Scientist: The target is DNA polymerase V from Vibrio, possibly a single domain: MKLIPLKPHAGIVGFESYADEHKMLDLSLDDFVERPSSSFLAIINGNSMEGVGLFDGDPVLVDRSLDAKTGDIVVAVLNGELTVKIIDIENRLLISASPQYRPVVIDELDEFTVEGVCSFSLRMFRPSHLLAR

The starting nanobody, numbered sequentially, is: QLQLVESGGGLVQAGGSLRLSCTASGSTIEMGWFRQGPGKEREFVASIFLFISITYYADSVKGRFTISRDNAKNTLYLQMNSLKSEDTAVYYCAAYTYAGGSTEYDHWGKGTRVTVSS

Folding the sequences together gives this model.
Amino acid sequence: MKLIPLKPHAGIVGFESYADEHKMLDLSLDDFVERPSSSFLAIINGNSMEGVGLFDGDPVLVDRSLDAKTGDIVVAVLNGELTVKIIDIENRLLISASPQYRPVVIDELDEFTVEGVCSFSLRMFRPSHLLAR
Amino acid sequence: QLQLVESGGGLVQAGGSLRLSCTASGSTIEMGWFRQGPGKEREFVASIFLFISITYYADSVKGRFTISRDNAKNTLYLQMNSLKSEDTAVYYCAAYTYAGGSTEYDHWGKGTRVTVSS
């Protein structure tokens, strides 16, 4: 896979193929997955994370090997319920990226597990049979 | 008790700009702006979390208003550009401090009035 930087338009420019100018990186999408053996795709459900660019139906890469830090987007289980939220470890909050949803407190008696840290997501502009289940 | 003091309100022509300020007397987890127009209920405008640097905006103000925070001064700002007559309201600063086990905003300022003339 070739990486082709798209330049901002600066008015009238000479024409050449961008693909020919940037004979470049031998990249696979898997090269963006830092630790494939500890990573999995999750599918975003709902609209609570739109403020960070995660929309319903988007796949997100989750890495189980990462230690969560405040500000990370995590996949977590809170009292048996799977959720995708921003974690605030210091204040024990799960925070949505939408003003429609208030933070959720992680209480001392709650069963809470971080399943992994989200590293990136994909936006499919055309339907993919790989995501049809 | 946490105190929130707003300033920067006033009269401005449509298409103009204003910058609101809110100074907090203590620590907060989240601060935000709400507004109440004539004969309307108080509505959310924008908010920001202290530790995660995430900003939220109501759809009606996206692209026109910018919320920011100066941590050294413990001061919240709302830069309001391209003002419209429907932005006329009393603007309230609010804070979430986790004071009562709830996640609702638990401290409010007295408000600063913004009037946008046509």

Colleague: The structures and binding outcomes here are all computed rather than measured.

Scientist: The first step pairs binder replacements F49→V and Y98→G. F49 rests against target I95 and P103, and Y98 against target V105. Is the pair predicted to be deleterious?

Colleague: Yes, severely. No reliable pose emerges. Trimming both rings may remove too much hydrophobic surface, or glycine may loosen the loop; this step can't separate them.

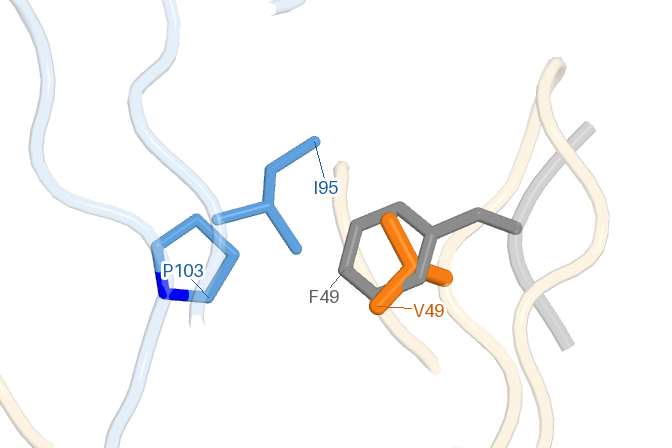
F49→V beside target I95 and P103, with the old side chain gray, the new one orange and target residues blue. Only one of the repeated predictions is pictured each time, with dashes for its possible hydrogen bonds; the description keeps to bonds found in a majority of the models.

Scientist: Binder T103 hydrogen-bonds through its backbone to target R102, and both touches target P103 and bonds to its backbone. With only T103→D, would predicted binding stay the same?

Colleague: No, it would fall sharply. The model finds no convincing placement, perhaps because a charged group fits poorly so near the target's backbone.

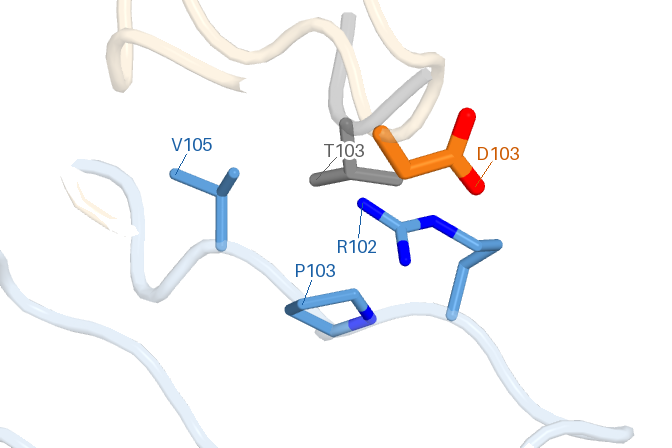
T103→D, laid onto the parent's pose, with target R102, P103 and V105.

Scientist: Binder F51 only grazes target T70, D88, E90 and N91. Would you keep F51→S or drop it?

Colleague: Keep it; predicted binding improves, making this the parent sequence. S51 hydrogen-bonds to target D88. A small polar residue probably suits this polar patch better than a bulky ring.

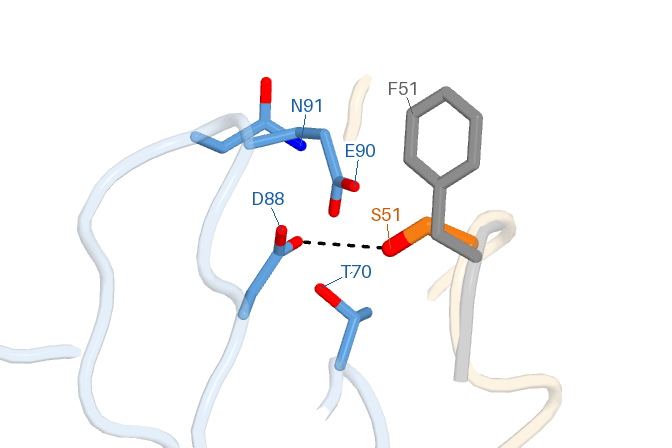
F51→S with target T70, D88, E90 and N91.

Scientist: Binder Y56 lies along target residues S96 to P99 and hydrogen-bonds to the S96 backbone. Is Y56→F expected to hurt?

Colleague: No, it is predicted to be neutral, and Y56 stays. Phenylalanine loses target S96 but still covers A97, S98 and P99, suggesting the hydroxyl is dispensable.

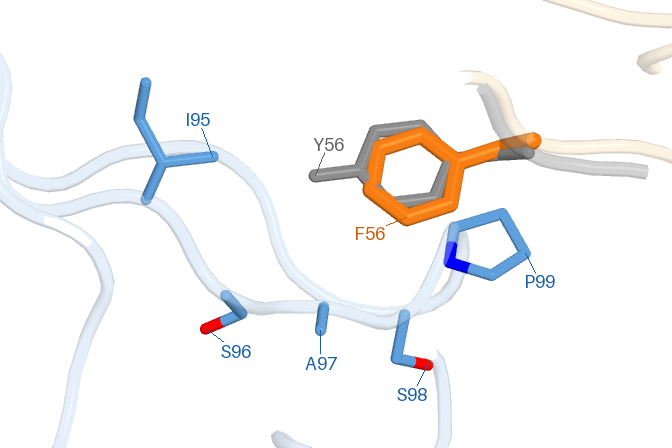
Y56→F with target residues I95 to P99.

Scientist: Binder S51 bonds to target D88. If S51→T were the only difference, would modelled binding hold?

Colleague: Yes, roughly, so S51 stays. Threonine merely brushes target T70, D88 and N91, so small size may matter more than that hydrogen bond.

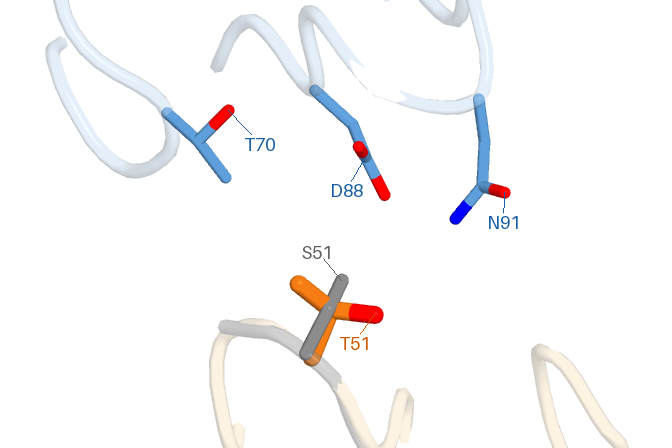
S51→T with target T70, D88 and N91.

Scientist: Binder I29 leans on target N91. Keep or drop I29→S?

Colleague: Drop it; predicted binding suffers badly. Serine hardly reaches N91, and binder Y105 loses its hydrogen bond to target R102, though binder Y98 picks up target L93. Isoleucine's bulk may help seat the binder.

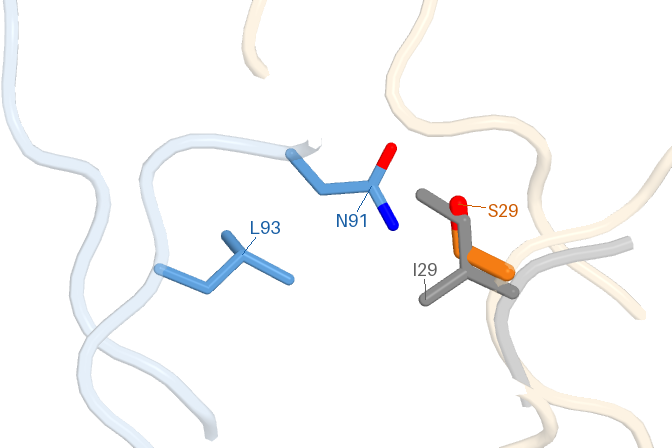
I29→S with target N91 and L93.

Scientist: Next come I54→Y and Y105→F together. Binder I54 touches target I86, while Y105 lies against target R102 and hydrogen-bonds to it. Are they deleterious in the model?

Colleague: No, they are predicted to be advantageous, and both enter the parent sequence. Y54 contacts target G51 and A97 and bonds to the G51 backbone, while F105 stays against R102. Binder A99 gains target L93, and binder Y98 loses target V105. Tyrosine's reach may help, but neither replacement can be credited alone.

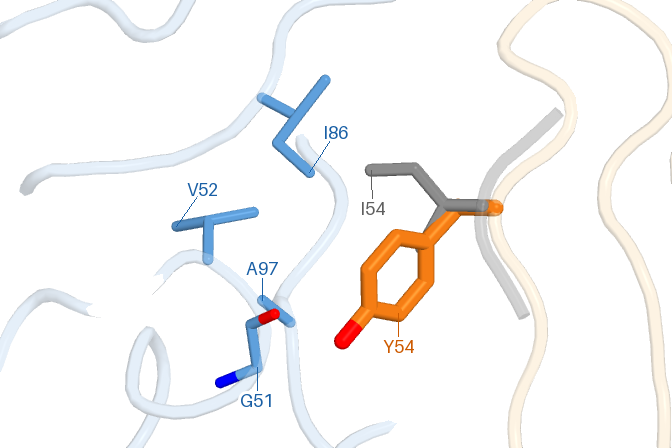
I54→Y with target G51, V52, I86 and A97.

Scientist: Binder F49 covers target I95 and P103, and S51 bonds to target D88. With F49→R and S51→R, would predicted binding be unchanged?

Colleague: No, it would decrease greatly. The binder adopts another pose, with both arginines forming salt bridges to target D107. R49 also pairs with target D110, and R51 touches target L109. Long, charged side chains probably fit the original site poorly.

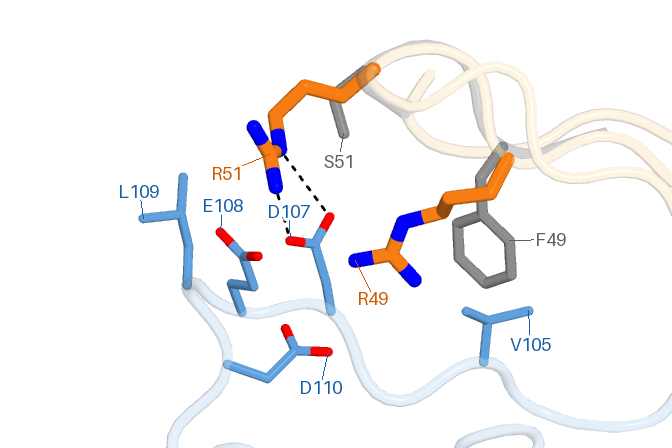
F49→R and S51→R, with the old binder laid onto the new pose, beside target V105 and D107 to D110.

Scientist: S51→Y also replaces the binder serine that bonds to target D88. Would you keep it?

Colleague: No; predicted binding is far worse, with no dependable pose. Tyrosine may crowd this patch. Phenylalanine does allow docking in the starting sequence, so the extra hydroxyl or the changed neighbours may contribute.

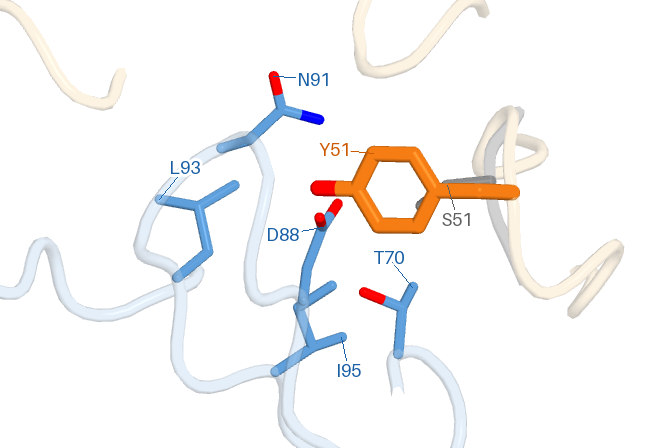
S51→Y, laid onto the parent's pose, with target T70, D88, N91, L93 and I95.

Scientist: Binder F105 rests on target R102. Is F105→S predicted to be harmful?

Colleague: No, about neutral, and F105 stays. Serine makes no lasting contact, but binder Y96 and Y98 engage R102, possibly compensating, and Y98 also reaches target L93. Meanwhile binder I52 loses target I86 and I95, and Y54 loses its hydrogen bond.

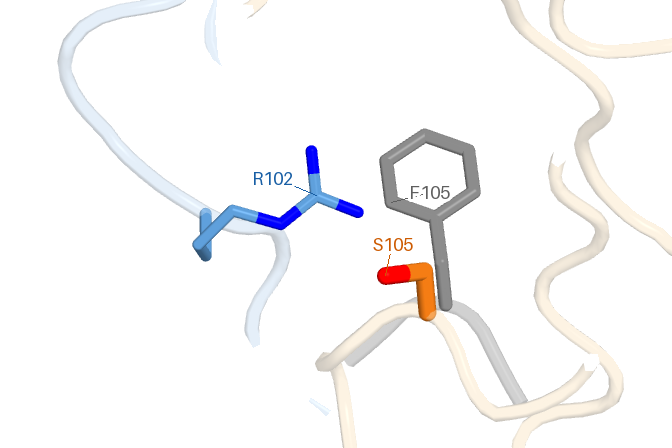
F105→S with target R102.

Scientist: Suppose F49→V, at the binder's contact with target I95 and P103, is the only difference. Would modelled binding remain the same?

Colleague: No, it would increase, and V49 joins the parent sequence. Valine retains both contacts. Binder I29 shifts from target N91 to L93 and P103, binder I52 trades target I86 for D88, and Y54 loses its hydrogen bond. The smaller residue may let its neighbours settle. This casts suspicion on Y98→G in the first step, though the parent differs.

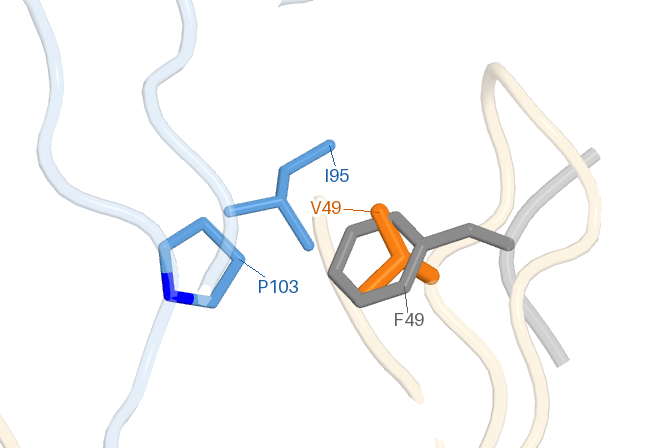
F49→V with target I95 and P103.

Scientist: Binder T103 now only skims target R102. Keep or drop T103→D here?

Colleague: Either way; predicted binding hardly shifts, and T103 stays. Aspartate also just skims R102. The replacement is probably tolerated now because this position no longer presses against the target.

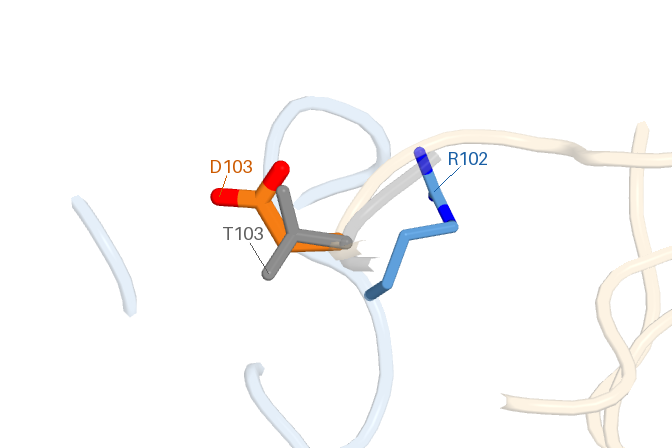
T103→D with target R102.

Scientist: Binder Y98 touches target V105. Is Y98→A expected to be deleterious?

Colleague: No, it comes out neutral, and Y98 stays. Alanine scarcely reaches V105, so the ring seems to add little in this parent.

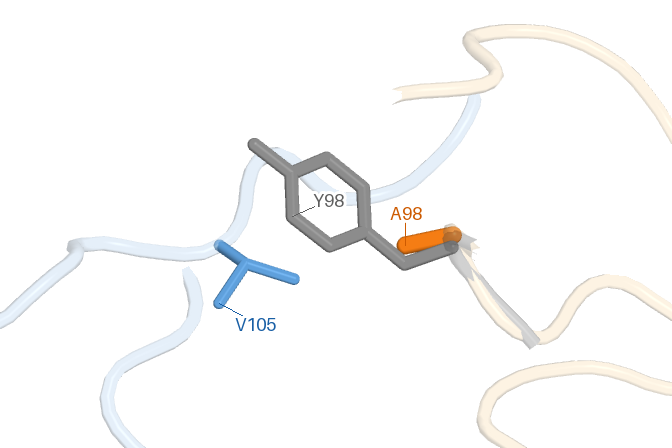
Y98→A with target V105.

Scientist: Binder E30 lies against target R102 in a salt bridge, and I52 contacts target D88 and I95. Would predicted binding hold with E30→G plus I52→V?

Colleague: No, it would drop steeply. G30 has no stable contact, while V52 touches target G71 and I95. Binder I29 and F44 lose their packing, despite new contacts from Y54, Y98 and T103. Losing the salt bridge is a plausible cause, but this step doesn't isolate it.

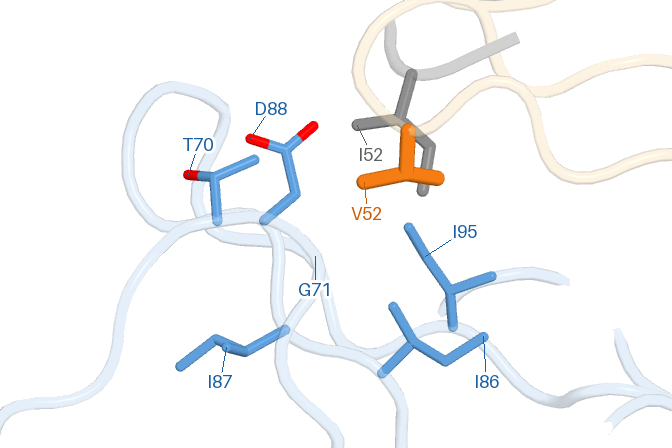
I52→V with target T70, G71, I86, I87, D88 and I95.

Scientist: Would you keep F105→W, which enlarges the binder ring resting on target R102?

Colleague: Either way; modelled binding is much the same, and F105 stays. Tryptophan also rests on R102, so the larger ring apparently adds nothing.

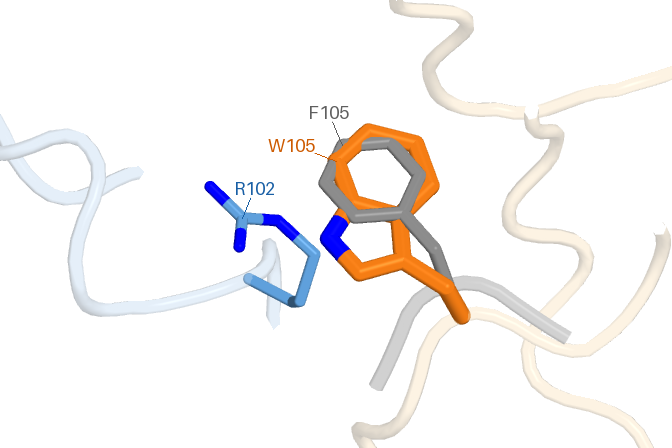
F105→W with target R102.

Scientist: Which sequence is best overall?

Colleague: The one carrying F49→V, F51→S, I54→Y and Y105→F, predicted to bind far better than the start, with a confidently modelled interface: QLQLVESGGGLVQAGGSLRLSCTASGSTIEMGWFRQGPGKEREFVASIVLSISYTYYADSVKGRFTISRDNAKNTLYLQMNSLKSEDTAVYYCAAYTYAGGSTEFDHWGKGTRVTVSS

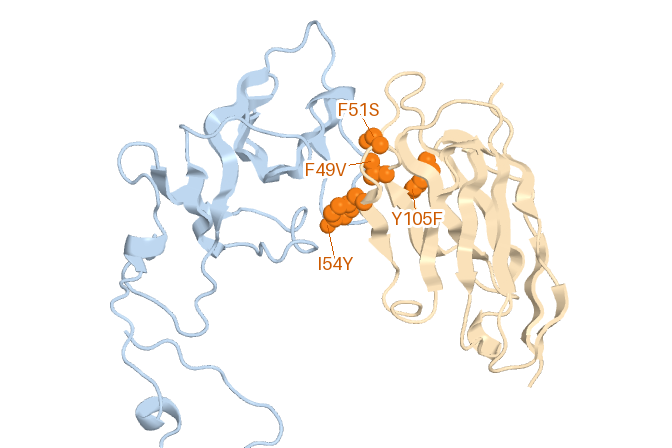
The final complex, with the target pale blue, the binder pale orange and side chains that differ from the start as orange spheres.

Scientist: What does this target want from a binder?

Colleague: The predictions favor aliphatic side chains at binder positions 29, 49 and 52, covering target L93, I95 and P103, and a small polar residue at 51 beside target D88. The favored design lays binder rings 44, 54 and 56 over target V52, I86 and S96 to P99. It surrounds target R102 with binder E30, Y96 and F105, although position 105 tolerates both serine and tryptophan.

The predictions disfavor bulk at binder position 51, serine at 29, paired arginines at 49 and 51, and E30→G with I52→V. They also suggest caution with glycine at 98, and with aspartate at 103 whenever that position sits against the target's backbone.